Side-chain swaps in an antibody Fv designed against SurA

The target is the PpiC domain of the chaperone SurA from Pseudoalteromonas atlantica.

Target sequence: VAELKSRHILIKPSVILSDEKAEKMLTEFRKELLAGEADFAELAKEHSADPGSALRGGDLGWADPNVYVPAFRDTLQSLEVGEISQPVRSTHGWHLMQLMD

Starting Fv, numbered sequentially along each chain: VH: QVQLQQSGPRLVRPSQTLSLTCAISGDSVNNPEYTWSWIRQSPSRGLEWLGRTYYFRQWVNDYAVSVKSRITVNPDTSRNQFTLQLNSVTPEDTALYYCARGKVGSYSNYGPPFEYWGQGTLVTVSS VL: QSALTQPASVSGSPGQSITISCTGTSSDVGDYYFVNWYQQHPDKAPKVLLYENSKRASGVSSRFSGSKSGNTASLTISGLQAEDQADYHCSSSADSDTVVFGGGTKLTVL

Co-folded model of the target and the binder:
Amino acid sequence: VAELKSRHILIKPSVILSDEKAEKMLTEFRKELLAGEADFAELAKEHSADPGSALRGGDLGWADPNVYVPAFRDTLQSLEVGEISQPVRSTHGWHLMQLMD
Amino acid sequence: QVQLQQSGPRLVRPSQTLSLTCAISGDSVNNPEYTWSWIRQSPSRGLEWLGRTYYFRQWVNDYAVSVKSRITVNPDTSRNQFTLQLNSVTPEDTALYYCARGKVGSYSNYGPPFEYWGQGTLVTVSS
Amino acid sequence: QSALTQPASVSGSPGQSITISCTGTSSDVGDYYFVNWYQQHPDKAPKVLLYENSKRASGVSSRFSGSKSGNTASLTISGLQAEDQADYHCSSSADSDTVVFGGGTKLTVL
Repeated sequence: VAELKSRHILIKPSVILSDEKAEKMLTEFRKELLAGEADFAELAKEHSADPGSALRGGDLGWADPNVYVPAFRDTLQSLEVGEISQPVRSTHGWHLMQLMD
Repeated sequence: QVQLQQSGPRLVRPSQTLSLTCAISGDSVNNPEYTWSWIRQSPSRGLEWLGRTYYFRQWVNDYAVSVKSRITVNPDTSRNQFTLQLNSVTPEDTALYYCARGKVGSYSNYGPPFEYWGQGTLVTVSS
Repeated sequence: QSALTQPASVSGSPGQSITISCTGTSSDVGDYYFVNWYQQHPDKAPKVLLYENSKRASGVSSRFSGSKSGNTASLTISGLQAEDQADYHCSSSADSDTVVFGGGTKLTVL
């Protein structure tokens, strides 16, 4: 099974953070990352709501993409190595992901 | 190496609070890699996950819908343990109670196993 | 939220293969949810056998294998031995923040 190494930042909408604002946050993060003005790992540590990866800079390690929720899996399989995705919605919230290898 | 040692009373009267303690050795209750759960087992319902606590920027609790109104799971970092409190018990709460350690999951996937379990405490709820 | 469905009991003779099913829904056993399997001998706590649908826990014999298709996970025990007589439990997440177990299957080795 071919494994992919990836990382992500999850923003979960809530009663105090709208779905649209969560998406906009990730859009701004992506903009800063592409401009070289931010560090992905530090944004994940500060902002990601994913307890399984946030403290490791968003790192999900090597995994078979089929273990991921469909929206995440499909997006990850469409990325080139090094590419940072557009914000992607799953049932858990908004993801900004990067294929690392 | 990791061991979970349970303690608490084995007989509880209806309407009282069931309280159990799970002491941890070989790991720390505030280790952000792990979750700390209570699971019970009865002949009629089999295994039933009740709830958990874990540390992610602050202490987080998740509880099963069936007991959410009556349950509290608390960590105690100074004693390196975590507790179950289940309020307003009835005979239907009679069960073998286990504590267990699981790995913190990612919202990109779910369902890590419970790798370590306590020895079990049979709690009887009756008059 | 829904309990996972397992047969109440299965039996087999030494050397045979048996399969235990665990059926849920798309929200707990579907394509992207992991199913874990536990073995429980009398008077003992459950012990993890398989995780992530099919990966064996440390020290678990290759006679134990797992698979998942649609909303059904399966545990297969080949080369059945007397010590395999035990209760077997499946578990999965329900809607990401909770855990559900199957009703359990008692395996009798005849």

Nothing here is measured: every structure and outcome is a computed prediction.

Round 1. Q: VH Arg57Phe + VL Tyr32Phe replaces an arginine that hydrogen-bonds to the backbone of target Lys45 and Ser48, and a tyrosine resting on target Val69 and Pro70. Is the pair predicted to gain affinity? A: No, predicted affinity drops sharply, and the starting design stays. The variant cannot be placed reliably on the target. Phenylalanine's side chain cannot make arginine's hydrogen bonds, which is a plausible cause, but either swap could contribute.

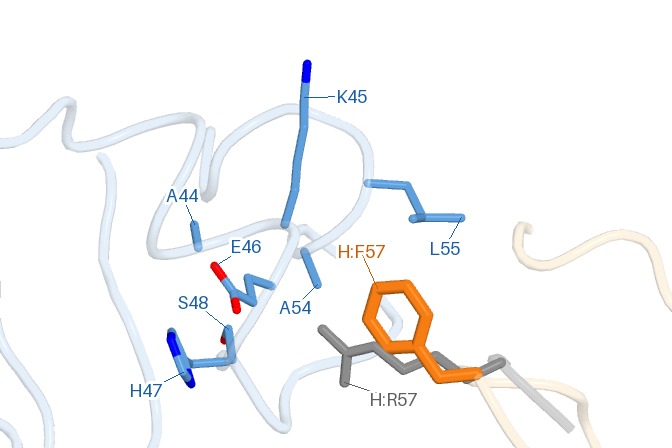
VH Arg57Phe beside target Ala44 to Ser48, with the old side chain gray, the new one orange and target residues blue. These views use one predicted model apiece and draw its polar contacts as dashes; only those that persist from model to model count as bonds in the text.

Round 2. Q: VH Val104Asp changes a CDR-H3 residue that lies against target Pro51. Should it be considered a gain-of-binding variant? A: No, it is predicted to lose binding heavily and is dropped. No dependable model of the complex emerges. The proline ring probably suits a nonpolar neighbor, whereas aspartate would have to shed water there without finding a partner for its charge.

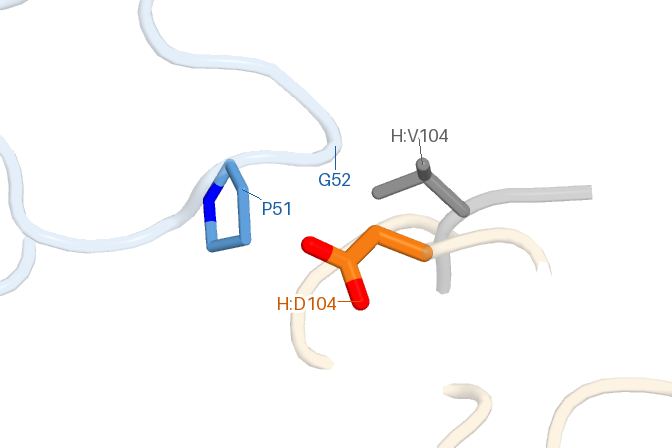
VH Val104Asp with target Pro51 and Gly52.

Round 3. Q: VH Tyr107 touches target Leu10, Pro51 and His92, and its backbone hydrogen-bonds to target Asp50 and His92. Is VH Tyr107Phe worth making? A: Probably, yes. A large gain in binding is predicted, making this the best design so far. The ring now sits among target His8, Leu60, Tyr68, Phe72, His92 and His95, and the backbone bond to Asp50 persists. VH Ser108 also gains contact with target Leu60. Losing the hydroxyl seems to let the ring settle into a largely aromatic pocket.

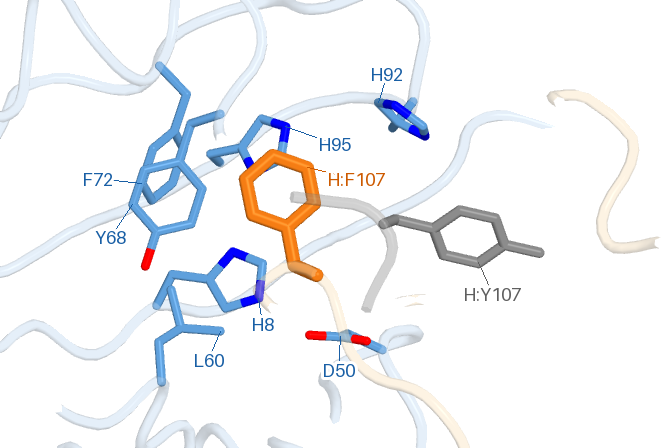
VH Tyr107Phe among target His8, Asp50, Leu60, Tyr68, Phe72, His92 and His95.

Round 4. Q: VH Gly105 makes a backbone-to-backbone hydrogen bond with target Gly52. Is VH Gly105Thr a gain-of-affinity substitution? A: No, predicted affinity is essentially unchanged, so glycine stays. Threonine makes the same bond. Because that contact uses only main-chain atoms, the added side chain apparently neither helps nor hinders it.

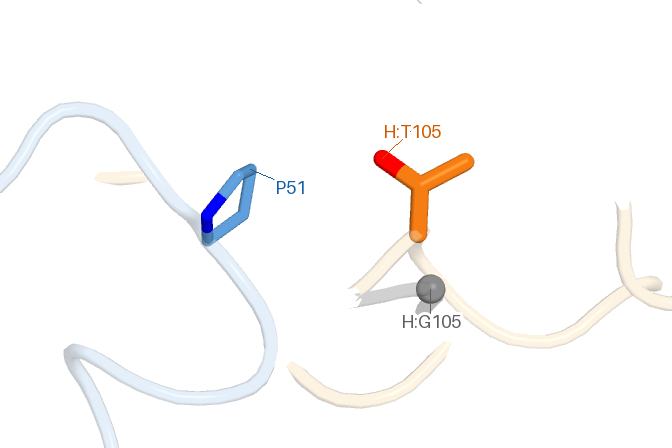
VH Gly105Thr near target Pro51.

Round 5. Q: In the best design so far, VH Ser108 hydrogen-bonds to the backbone of target Leu60 and touches both that residue and target Tyr68. Should VH Ser108Thr be considered a gain-of-binding variant? A: No, it loses binding in the prediction and is set aside. Threonine retains the contact with Tyr68 but no longer engages Leu60. Its extra methyl group may be too bulky for a closely fitting spot.

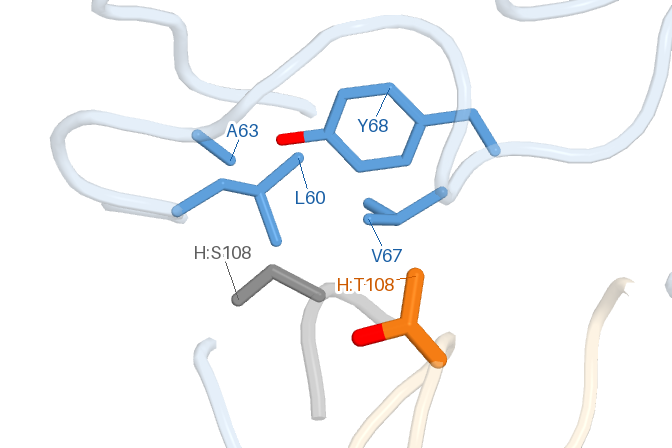
VH Ser108Thr with target Leu60, Ala63, Val67 and Tyr68.

Round 6. Q: VH Phe107 occupies the pocket lined by target His8, Leu60, Tyr68, Phe72, His92 and His95. Would VH Phe107Thr be worth it? A: Probably not; binding is predicted to fall steeply, so phenylalanine remains. Threonine keeps the backbone bond to target Asp50, adds hydrogen bonds to His8 and Asp50, and still touches His8, Tyr68 and Phe72. It loses Leu60, His92 and His95, however. New polar bonds seem a poor exchange for a ring that fills the space.

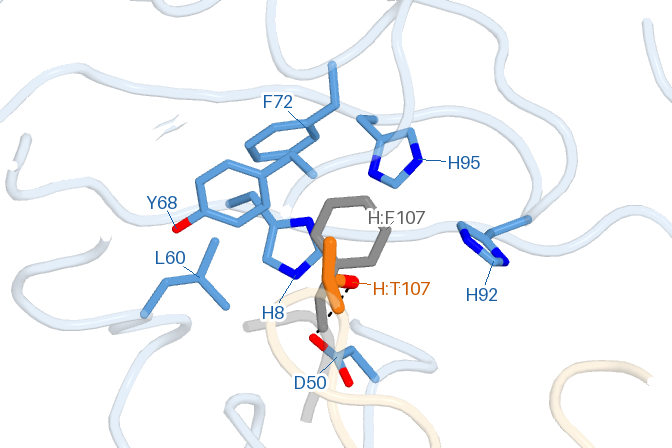
VH Phe107Thr among target His8, Asp50, Leu60, Tyr68, Phe72, His92 and His95.

Round 7. Q: VH Tyr54Glu + VH Arg57Asp alters CDR-H2, where the tyrosine leans on target Pro51. The arginine now bonds to the backbone of target Lys45, Glu46 and Ser48 and touches His47. Does the pair gain affinity? A: No, computed affinity is greatly reduced, and neither swap is kept. The binding position is too uncertain for contacts to be read. Backbone carbonyls that accept arginine's bonds would probably disfavor aspartate, though replacing the tyrosine may matter too.

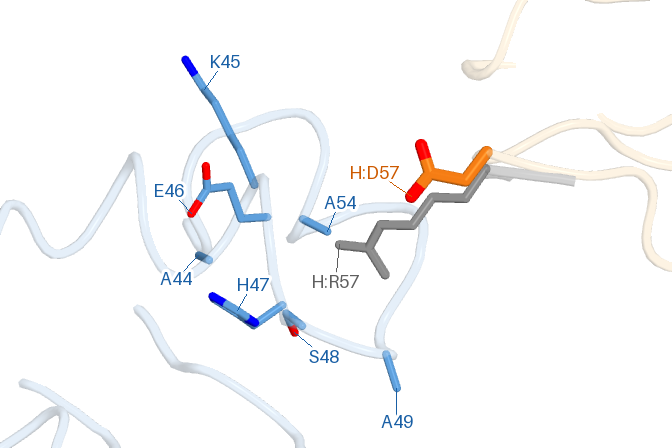
VH Arg57Asp, laid onto the earlier design's pose, beside target Ala44 to Ala49.

Round 8. Q: VH Arg57Lys + VH Val104Ile changes that same backbone-bonding arginine and the valine against target Pro51. Should this be considered a gain-of-binding variant? A: No, the predicted effect is about neutral, and the best design so far stands. Lysine bonds to the backbone of target Glu46 and Ser48, while isoleucine still meets Pro51. Both are probably tolerated because they preserve the chemistry: a positive hydrogen-bond donor and a branched hydrocarbon.

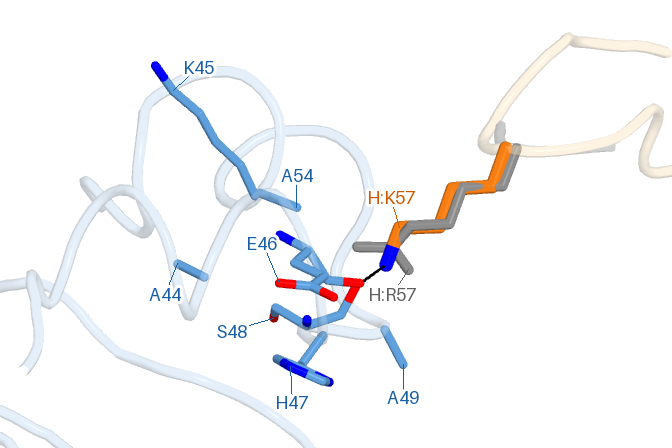
VH Arg57Lys beside target Ala44 to Ala49 and Ala54.

Round 9. Q: VH Ser106 currently sits against target Gly52. Is VH Ser106Arg worth a try? A: Probably not; weaker binding is expected, and the swap is discarded. Arginine only grazes target Asp50 and Leu60, and VH Ser108 loses its packing against Leu60. The long side chain probably fits poorly and disturbs the loop. A nearby acidic residue does not guarantee a salt bridge.

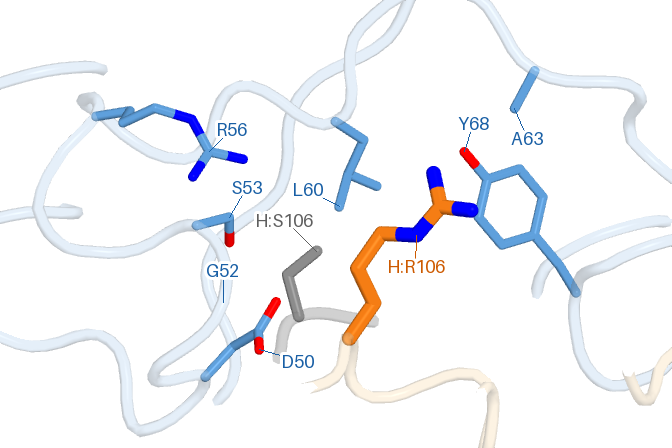
VH Ser106Arg with target Asp50, Gly52, Ser53, Arg56 and Leu60.

Round 10. Q: VH Ser108Ala + VL Asp97Thr replaces the serine that bonds to target Leu60 and touches Leu60 and Tyr68, along with a CDR-L3 aspartate that has no lasting target contact. Is this a gain-of-affinity pair? A: Yes, predicted affinity improves, and both swaps carry forward. Alanine rests on Leu60 without the hydrogen bond, so that bond appears dispensable. Given round 5, small size may matter more here. VL Thr97 makes no consistent contact either, and the contacts do not reveal which swap brings the gain.

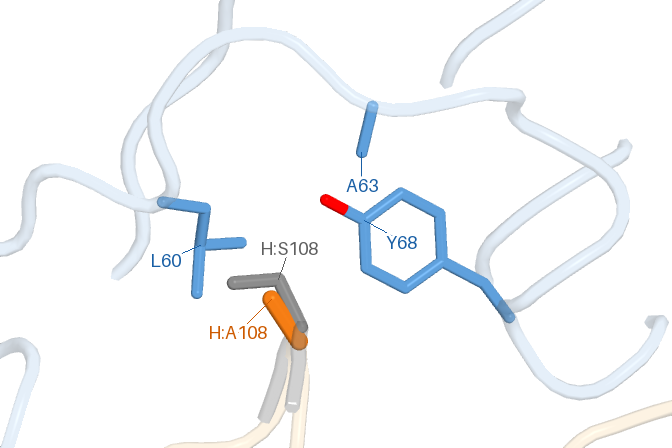
VH Ser108Ala with target Leu60, Ala63 and Tyr68.

Round 11. Q: VH Pro32Ser + VH Ser106Thr changes a CDR-H1 proline against target Leu55 and the serine against target Gly52. Should it count as a gain-of-binding variant? A: Yes, it is predicted to gain binding and becomes the best design so far. VH Ser32 only brushes Leu55, while VH Thr106 reaches target Leu60 as well as Gly52. Elsewhere, VH Phe56 picks up target Leu55, VH Phe107 presses on target Asp50, and VH Ala108 meets target Tyr68. Threonine's methyl may tighten the fit, but removing the proline could also help.

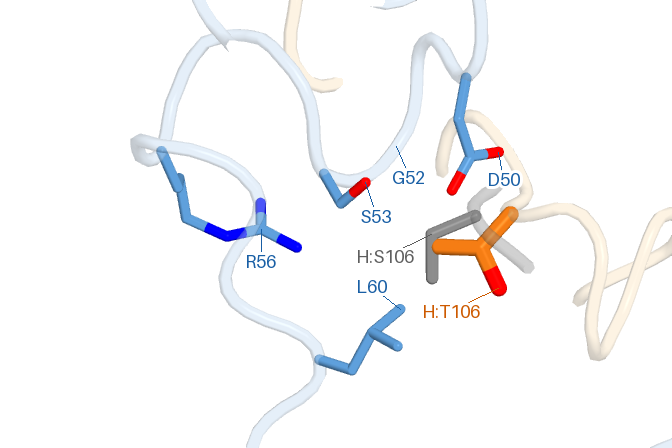
VH Ser106Thr with target Asp50, Gly52, Ser53, Arg56 and Leu60.

Round 12. Q: VH Gly111 has no stable contact with the target, and VL Ser96 only skims target Lys12. Is VH Gly111Asn + VL Ser96Glu worth it? A: Not for binding; little change is expected, and the pair is left out. The glutamate forms a salt bridge with Lys12 and a hydrogen bond with target His92, while the asparagine finds no lasting partner on the target. The cost of pulling charged groups out of water may cancel what the new bonds offer.

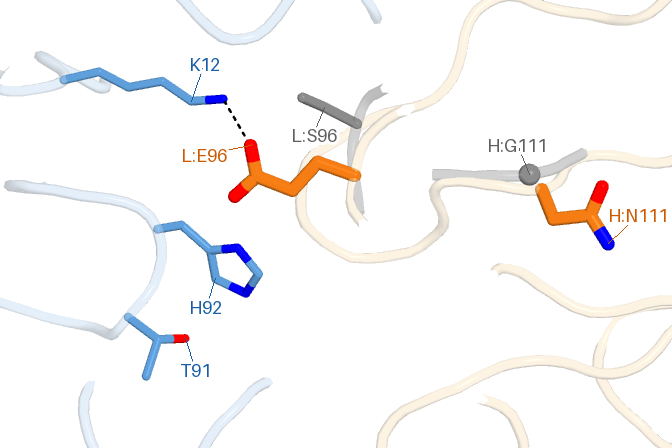
VL Ser96Glu + VH Gly111Asn with target Lys12, Thr91 and His92.

Round 13. Q: VH Arg57Glu + VH Phe107Gly replaces the arginine, now bonded to the backbone of target Ala44, Lys45, Glu46 and Ser48, and the ring in the aromatic pocket. Are these gain-of-affinity substitutions? A: No, together they reduce predicted affinity severely and are dropped. The complex has no trustworthy modelled arrangement. Reversing the charge and emptying the pocket probably both hurt, although their shares cannot be separated.

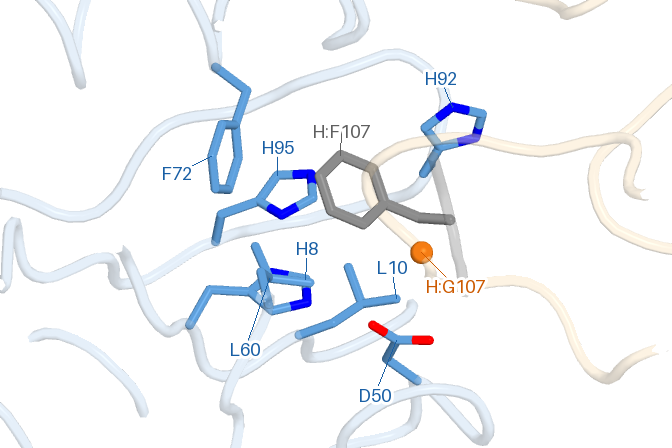
VH Phe107Gly among target His8, Leu10, Asp50, Leu60, Phe72, His92 and His95.

Round 14. Q: VH Thr106 touches target Gly52 and Leu60, while VH Tyr110 lies against target His92 and hydrogen-bonds to it. Should VH Thr106Ala + VH Tyr110Phe be considered a gain-of-binding variant? A: No, it is computed to lose binding, so threonine and tyrosine stay. Alanine keeps Gly52 but loses Leu60, and the new phenylalanine touches His92 without bonding to it. VH Phe107 also loses its packing against target Asp50. Either trimmed side chain could account for the decline.

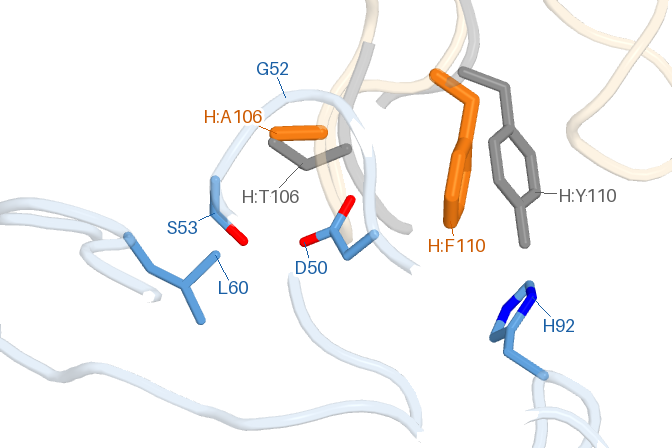
VH Thr106Ala + VH Tyr110Phe with target Asp50, Gly52, Ser53, Leu60 and His92.

Round 15. Q: VH Lys103 lies in CDR-H3 without any persistent target contact. Is VH Lys103Pro worth making? A: Probably not; binding is predicted to fall, and lysine is retained. Proline does not engage the target either, but VH Thr106 loses touch with target Leu60. Proline restricts the backbone, so it may reshape the loop and shift residues farther along.

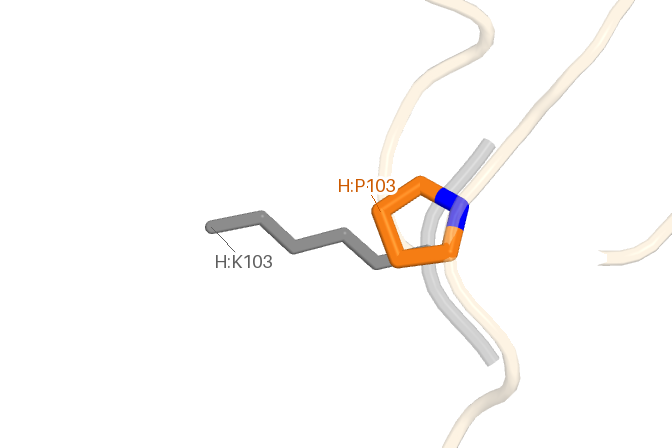
VH Lys103Pro, with no target residue near enough to be drawn.

Round 16. Q: VH Arg57Asn + VH Val104Asp replaces the arginine bonded to the backbone of target Ala44, Lys45, Glu46 and Ser48, and the valine on target Pro51. Is this a gain-of-affinity pair? A: No, predicted affinity is far lower, and neither swap is adopted. The prediction cannot position the variant with confidence. Val104Asp alone causes a large predicted loss in round 2, so this result says little about asparagine itself.

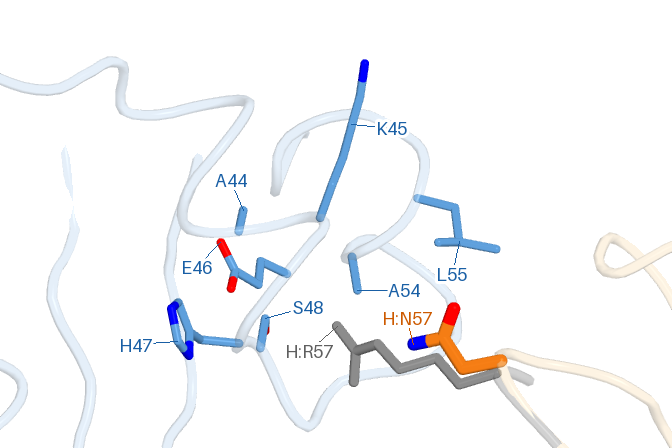
VH Arg57Asn, laid onto the earlier design's pose, beside target Ala44 to Ser48.

The best design overall comes from round 11 and carries VH Pro32Ser + VH Ser106Thr + VH Tyr107Phe + VH Ser108Ala + VL Asp97Thr. It is predicted to bind far better than the starting design, and its interface is modelled with confidence.

Final sequences: VH: QVQLQQSGPRLVRPSQTLSLTCAISGDSVNNSEYTWSWIRQSPSRGLEWLGRTYYFRQWVNDYAVSVKSRITVNPDTSRNQFTLQLNSVTPEDTALYYCARGKVGTFANYGPPFEYWGQGTLVTVSS VL: QSALTQPASVSGSPGQSITISCTGTSSDVGDYYFVNWYQQHPDKAPKVLLYENSKRASGVSSRFSGSKSGNTASLTISGLQAEDQADYHCSSSADSTTVVFGGGTKLTVL

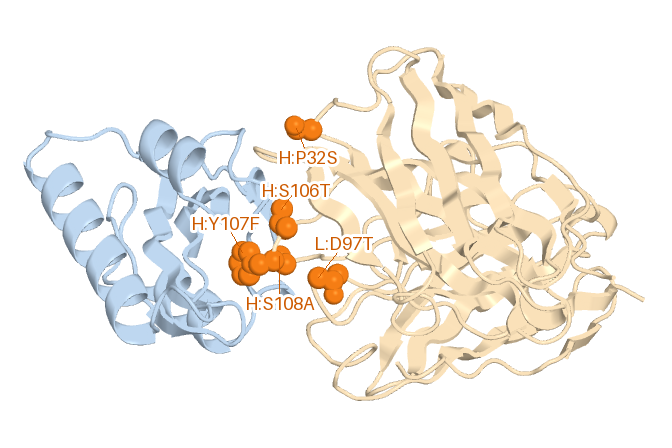
The whole final complex, with the target pale blue, the binder pale orange and side chains that differ from the start as orange spheres.

The predictions favor an interface centered on CDR-H3, above all phenylalanine at VH 107 in the target's aromatic pocket, where tyrosine and threonine both fare much worse. Around it, they favor nonpolar valine or isoleucine at VH 104, threonine at VH 106, small alanine at VH 108 and a hydrogen-bonding tyrosine at VH 110, though much of that evidence comes from paired swaps. VH 105 works through its backbone and accepts glycine or threonine.

Outside that loop, VH 57 appears to want a long, positive donor, arginine or lysine, facing the target backbone from Ala44 to Ser48. Aromatic residues complete the modelled interface, though none is tested alone: VH Phe56 on target Pro51, Ala54 and Leu55, VL Tyr32 on target Tyr68 to Pro70, and VL Phe34 on target Val67.

The predictions argue against aspartate at VH 104, arginine at VH 106, threonine at VH 108 and proline at VH 103. Every variant lacking the positive charge at VH 57 also fares much worse, although each carries a second swap. Overall, they favor close fit over added polar bonds: neither extra hydrogen bonds in the pocket nor a salt bridge to target Lys12 comes with better predicted binding.